# Designing a minibinder against a Bacillaceae anti-anti-sigma factor

Target, an anti-anti-sigma factor from Bacillaceae: MSIKMSDEQIGVNHTTVFVEGELDIFTIETLIEKIDRLSVTRCNVNLDGVTFIDSSGIGLLIRKVMDWKEEGRILTISDMQPVVYEVMEEMGAFIILEEVYSQ

Starting binder: MRRRRRFRRFIRRLLREFFRRLRRSPPELTPEEKLEFNLEFTRRILEAEDEEEARRIFEEMASQ

Computed backbone of the complex, before any changes:
């Protein structure tokens, strides 16, 4: 039901947030709120501990990536397990993300 | 409260089916269009208080 999160400072304005559990329509808000409280200019979301994600979780996370880009900030996503990677690929998420990051 | 485990499993199933239909919708949607439809469905389904309301929202949006 819930997710667990921790963060590590990578550099002066760069943090990695580690997520464990299932990211779905009900738990994604917890991650988004965590990201919203950050004051850093760059954040990576490490999904190595995420065992399930639904299309709402991915969609809201991608929306946040786009929002950060518009604010001059960088939000990246890494270390997807195969099942998570597959959902992202089916949604075309990597195509969208490539465009955001190429700016 | 309304987000008990049974209700959550029901919502997960609706999301899975909705996304499955988006992938198969003619004409083929762009990634951006799929994202926007998915976000709209997410927004509406989050307001549902029970399975009957959630099913109604699904039927309305999936028929478009």

Every structure and binding outcome described here is computed, not measured.

## Design 1: Leu35 to Val, Asn38 to Asp

How do these two mutations in the binder's second helix fare together?

Prediction: They are severely damaging, so the starting design remains the parent. In the parent, Leu35 rests against the target's Gly59 and Ile96, while Asn38 hydrogen-bonds to its Ser55. The mutant has no reliable modelled placement. Valine's shorter reach or aspartate's inability to donate a side-chain hydrogen bond could be responsible.

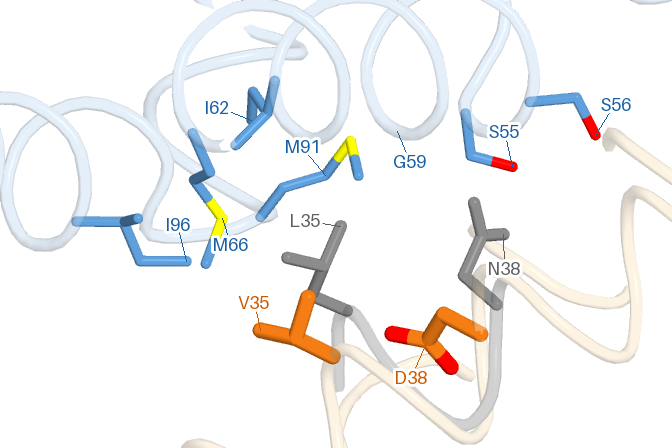
Leu35 to Val and Asn38 to Asp overlaid on the parent's pose near target Ser55, Gly59 and Ile96, with old side chains gray, new ones orange and target residues blue. These views use one predicted model apiece and draw its polar contacts as dashes; the text follows the consensus of the predictions, so the two can differ.

## Design 2: Leu39 to Ala

What follows from shortening this second-helix leucine?

Prediction: The design underperforms badly in silico. Leu39 lies against the target's Gly59, Leu60 and Arg63, and with alanine the binding mode becomes uncertain. A methyl group probably leaves too much of this surface uncovered.

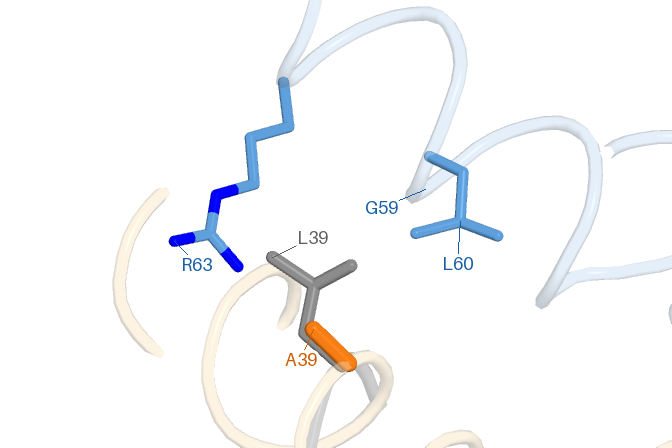
Leu39 to Ala, with target Gly59, Leu60 and Arg63.

## Design 3: Arg12 to Tyr

How does an aromatic ring fare at this first-helix position?

Prediction: Binding is expected to suffer greatly. Arg12 forms salt bridges with the target's Glu22 and Asp24 and leans on its Phe52. Tyrosine is uncharged and more rigid, but with no trustworthy model of the complex, the effects of charge and shape cannot be separated.

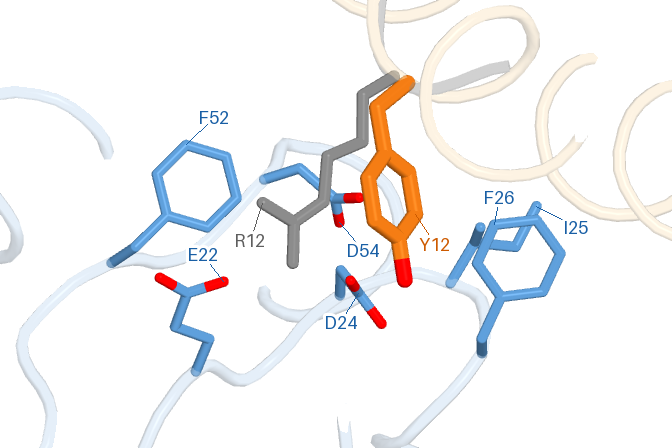
Arg12 to Tyr overlaid on the parent's pose, near target Glu22, Asp24 and Phe52.

## Design 4: Arg12 to Leu

What about an aliphatic side chain at the same position?

Prediction: Leucine is also highly damaging. It cannot pair with the target's Glu22 and Asp24 as arginine does, and although it might suit Phe52, no dependable binding arrangement emerges.

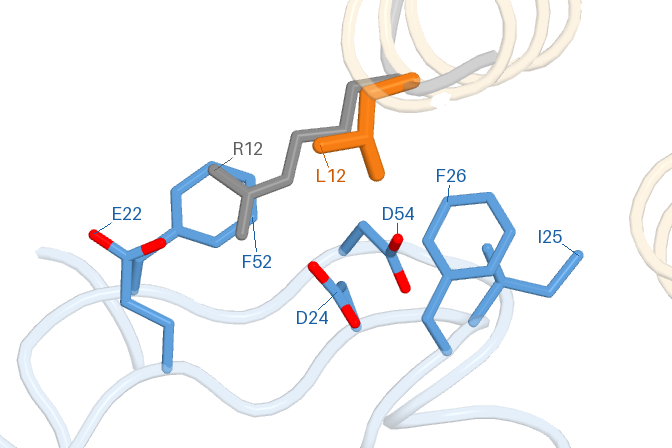
Arg12 to Leu overlaid on the parent's pose, near target Glu22, Asp24 and Phe52.

## Design 5: Leu46 to Ser

What does a small polar residue do here in the second helix?

Prediction: The design outperforms the parent in silico and takes its place. Serine keeps leucine's contact with the target's Ile25, and the binder's Phe7 now meets target Phe26. Less bulk may let the binder settle more closely against this loop.

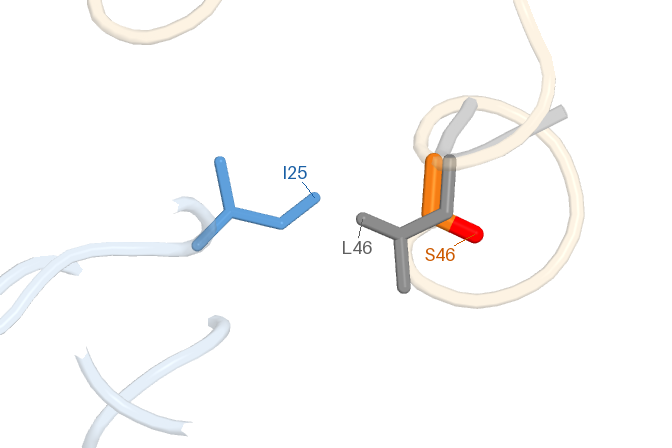
Leu46 to Ser, with target Ile25.

## Design 6: Arg12 to Thr, Lys34 to Ser

How does a small hydroxyl-bearing residue in each helix affect the design?

Prediction: The pair greatly impairs binding, and the complex cannot be modelled with confidence. Threonine gives up Arg12's salt bridges to the target's Glu22 and Asp24, whereas Lys34 only grazes target Glu90 in the parent. Position 12 is the likelier cause, though neither mutation is tested alone.

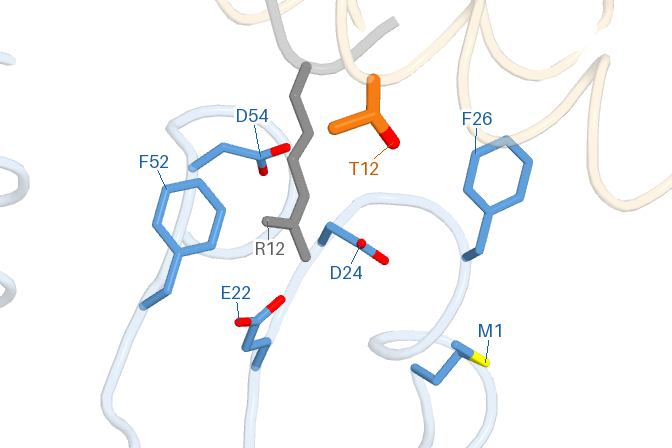
Arg12 to Thr, with target Glu22, Asp24, Phe26 and Phe52.

## Design 7: Arg16 to Leu

What happens when this first-helix arginine becomes hydrophobic?

Prediction: The mutant underperforms in silico, so Arg16 stays. Neither side chain touches the target consistently, and the contacts leave the decline unexplained.

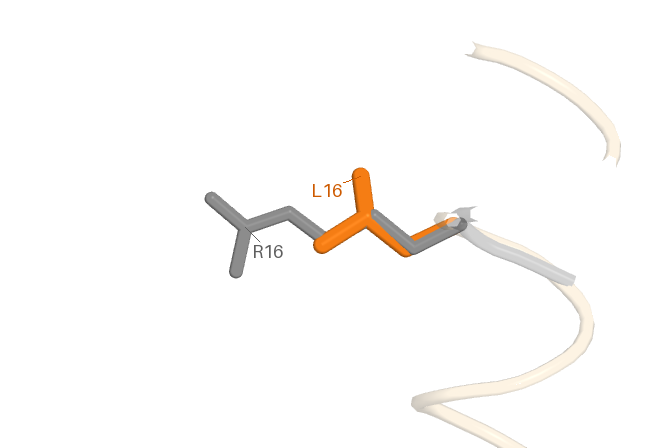
Arg16 to Leu, with no target residue near enough to draw.

## Design 8: Pro26 to Lys

How does the design respond to a mutation in the loop between its helices?

Prediction: Lysine is advantageous, and this design becomes the parent. Neither residue makes lasting contact with the target, and the binder's Thr42 even loses its hydrogen bond to target Ser56. A more flexible loop might help the helices settle, but the contacts do not account for the gain.

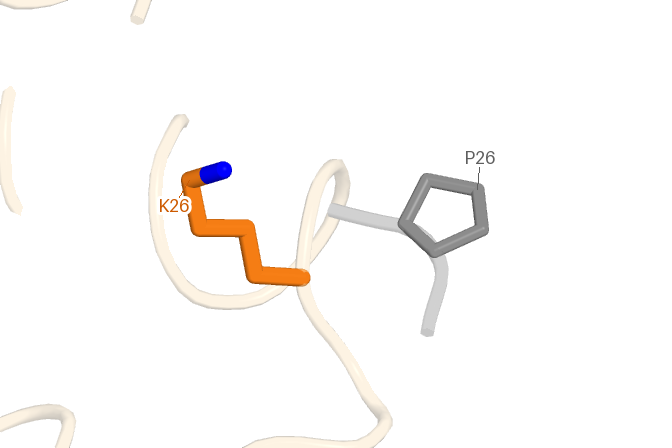
Pro26 to Lys, with the old binder overlaid on the new pose and no target residue near enough to draw.

## Design 9: Leu15 to Pro, Arg23 to His

What is the combined effect of these first-helix mutations?

Prediction: They impair binding. Leu15 touches the target's Ile25 and Ser56; proline trades Ile25 for Asp54 and gains a backbone hydrogen bond to Ser55. His23 loses arginine's faint contact with target Glu90.

The binder's Arg16 now reaches target Ser55, Val87 and Glu90, but its Phe7 leaves Phe26 and its Arg12 loses the salt bridge to Asp24. Proline may distort the helix, although histidine could share the blame.

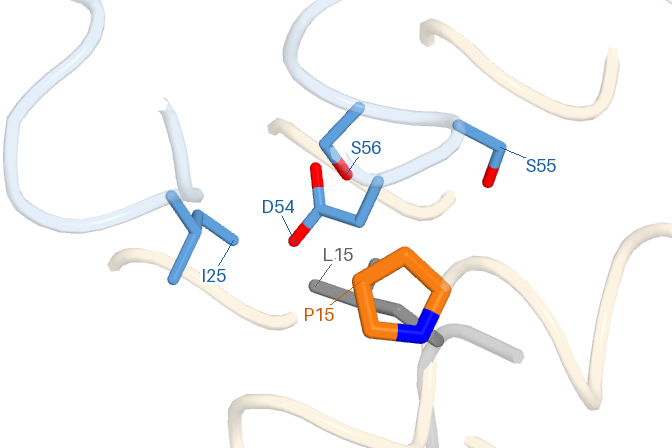
Leu15 to Pro, with target Ile25, Asp54, Ser55 and Ser56.

## Design 10: Glu32 to Leu, Lys34 to Arg

How do these mutations early in the second helix compare with the parent?

Prediction: They are tolerated without clear benefit, and neither is carried forward. Leucine touches the target's Met66 just as glutamate does. Position 34 stays positively charged and makes no persistent target contact with either residue.

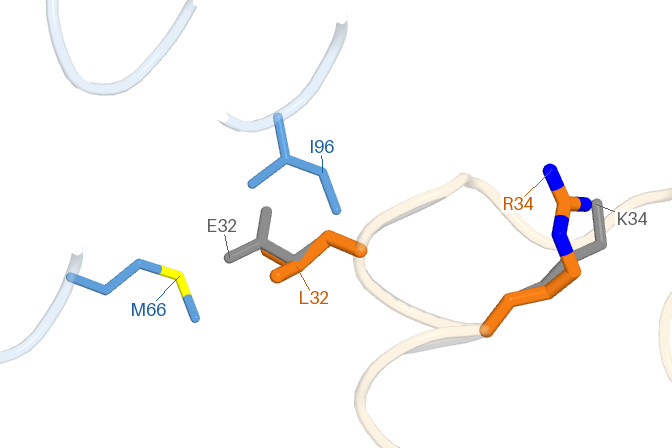
Glu32 to Leu and Lys34 to Arg, with target Met66 and Ile96.

## Design 11: Asn38 to Leu

What comes of a nonpolar residue of similar size at this second-helix position?

Prediction: Binding is expected to weaken sharply. Asn38 hydrogen-bonds to both the backbone and the side chain of the target's Ser55. Leucine still touches that serine but offers no polar partner, which suggests that hydrogen bonding matters more here than filling space.

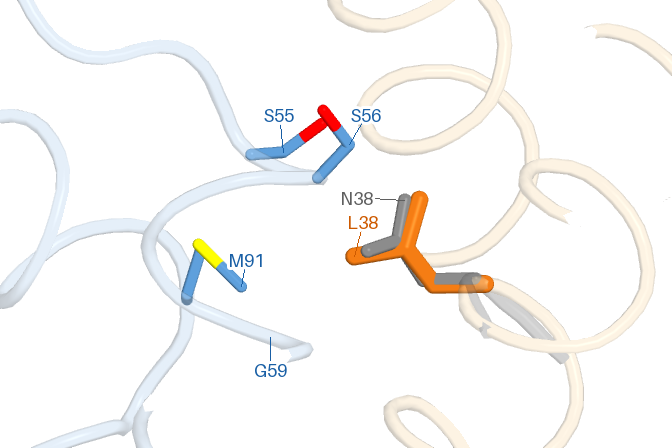
Asn38 to Leu, with target Ser55, Ser56, Gly59 and Met91.

## Design 12: Lys34 to Arg, Thr42 to Ile

What does this pair of second-helix mutations do?

Prediction: The design underperforms in silico. Position 34 remains out of regular contact, while Ile42 keeps threonine's contacts with the target's Ile25 and Ser56 and adds Leu60. However, the binder's Asn38 loses its hydrogen bonds to Ser55, and its Leu15 leaves Ser56. Isoleucine's extra bulk may displace these neighbours, though its effect is not isolated.

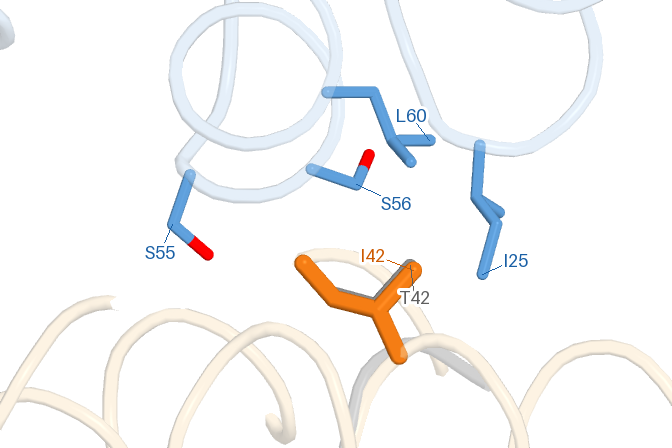
Thr42 to Ile, with target Ile25, Ser55, Ser56 and Leu60.

## Design 13: Asn38 to Leu, Thr42 to Ile

How do these hydrophobic residues, one helical turn apart, behave together?

Prediction: The combination is strongly damaging. Leu38 touches the target's Ser55 without asparagine's hydrogen bonds, and Ile42 meets Ile25 and Ser56 as threonine does. Leu38 alone already causes a large decline, and isoleucine does not rescue it.

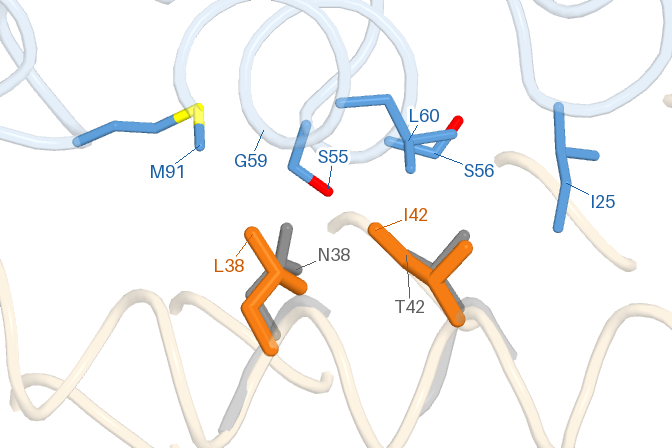
Thr42 to Ile and Asn38 to Leu, with target Ile25, Ser55, Ser56 and Gly59.

## Design 14: Arg12 to Ile

What does isoleucine do at this first-helix position?

Prediction: It is tolerated, performing about as well as the parent, which keeps Arg12. The salt bridges to the target's Glu22 and Asp24 disappear, but isoleucine still touches Asp24 and Phe52 and adds Phe26. The binder's Ile11 gains target Ile25, while Phe7 and Ser46 lose their contacts and Glu32 approaches the like-charged target Glu99.

Nonpolar contact may therefore offset the lost charge. Tyrosine, leucine and threonine were tried in earlier parents, so the difference could reflect background as well as shape.

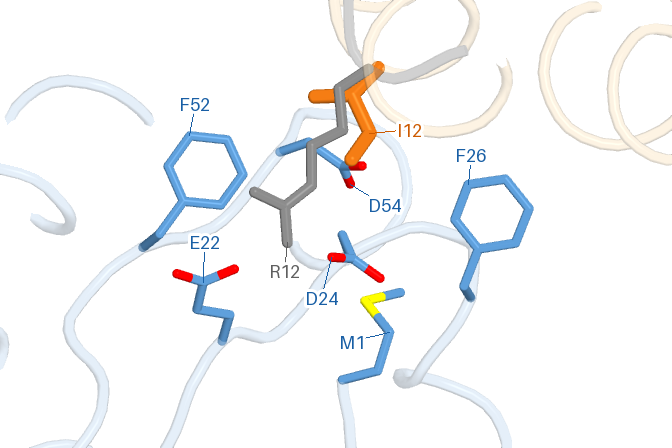
Arg12 to Ile, with target Glu22, Asp24, Phe26 and Phe52.

## Design 15: Ser46 to Ala

What is the effect of removing this second-helix hydroxyl?

Prediction: The change is essentially neutral, and Ser46 stays. Both residues touch the target's Ile25, so serine's advantage over leucine probably comes from its small size.

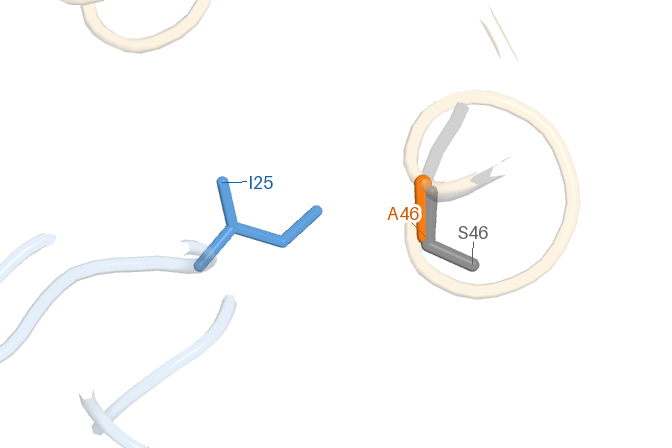
Ser46 to Ala, with target Ile25.

## Design 16: Ile11 to Val

How does trimming one carbon from this first-helix residue affect binding?

Prediction: The design matches the parent in silico and is not adopted. Valine appears large enough to keep isoleucine's contact with the target's Phe26. The binder's Glu32 again nears target Glu99, with no evident net cost.

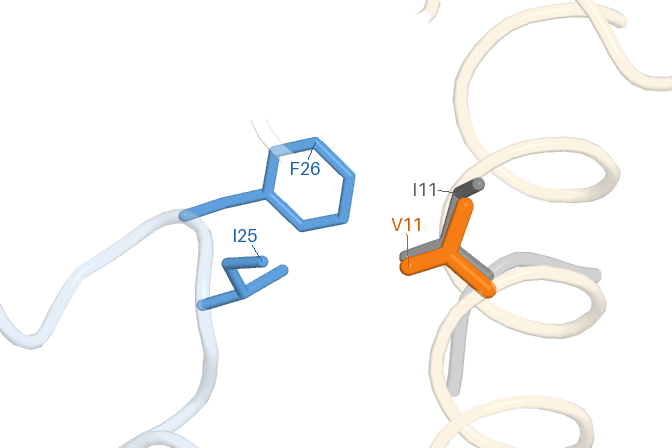
Ile11 to Val, with target Ile25 and Phe26.

## Design 17: Phe19 to Ile, Glu32 to Leu

What results from placing an aliphatic residue at these positions, one in each helix?

Prediction: The pair improves binding, and both mutations enter the parent. Ile19 keeps phenylalanine's contact with the target's Met91 and adds Ser55, while Leu32, like glutamate, touches Met66. The binder's Leu15 gains target Asp54, and its Arg16 forms a salt bridge with Glu90.

Replacing the ring may let the first helix sit closer. Leu32 brings no clear gain alongside Arg34 in Design 10, which points toward Ile19, but neither is tested alone.

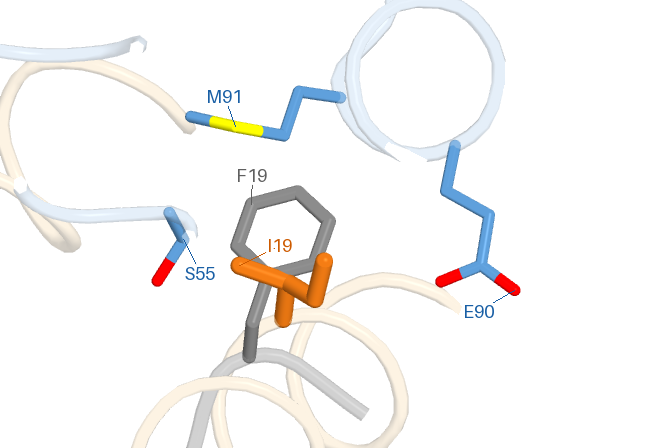
Phe19 to Ile, with target Ser55, Glu90 and Met91.

## Design 18: Leu15 to Arg

How does a long, charged side chain fare at this first-helix position?

Prediction: Arginine severely impairs binding, and the parent stands. Leu15 nestles among the target's Ile25, Asp54 and Ser56, with a backbone hydrogen bond to Ser55. The mutant finds no convincing placement, possibly because the site is too confined for arginine despite the nearby aspartate.

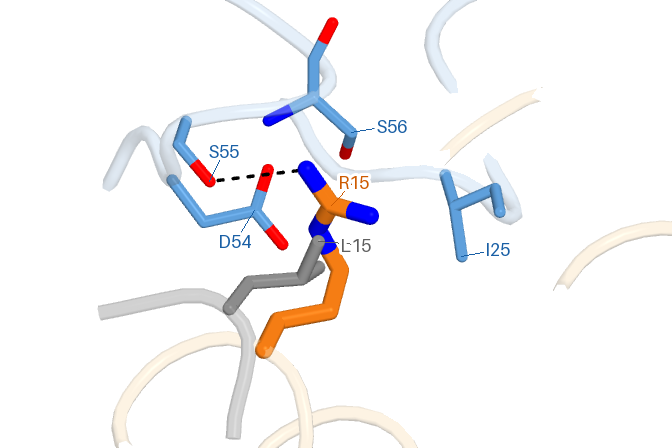
Leu15 to Arg, with target Ile25, Asp54, Ser55 and Ser56.

## The resulting binder

Design 17 is the best overall, carrying Phe19 to Ile, Pro26 to Lys, Glu32 to Leu and Leu46 to Ser. It far outperforms the starting design in silico, and its interface is modelled with confidence.

Final binder: MRRRRRFRRFIRRLLREFIRRLRRSKPELTPLEKLEFNLEFTRRISEAEDEEEARRIFEEMASQ

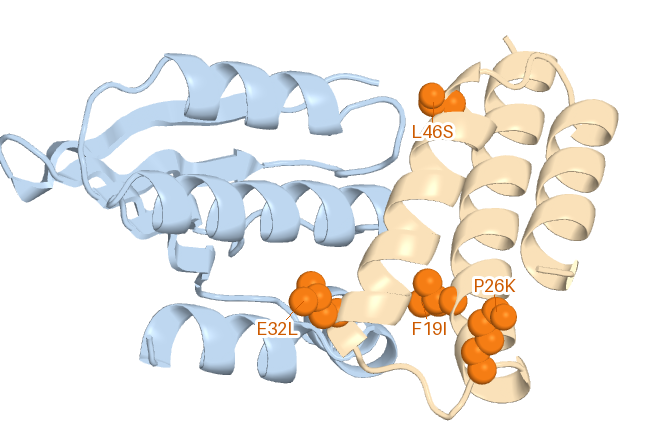
The whole final complex, with the target pale blue, the binder pale orange and side chains that differ from the start as orange spheres.

## What this target wants from a binder

The predictions favor keeping three binder residues around the target's stretch from Asp54 to Arg63: Leu15 against Asp54 and Ser56, Asn38 hydrogen-bonded to Ser55, and Leu39 over Gly59 and Leu60. They disfavor arginine at 15, leucine at 38 and alanine at 39. Pro15, Val35, Asp38 and Ile42 also warrant caution, though each underperforms only as part of a pair.

At the target's loop from Glu22 to Phe26, they favor a small residue at binder position 46, isoleucine or valine at 11, and arginine at 12 to meet Glu22 and Asp24. Isoleucine can substitute at 12 in the parent tested, whereas tyrosine and leucine fare poorly in the starting design.

Elsewhere, the best model has the binder's Ile19 against target Met91, Leu32 against Met66, Pro31 and Leu35 against Ile96, and arginines at 16, 20 and 23 paired with Glu90. Away from the interface, the predictions prefer lysine to proline at 26. Overall, they favor well-fitted nonpolar side chains that leave the hydrogen bonds to the target's Ser55 intact.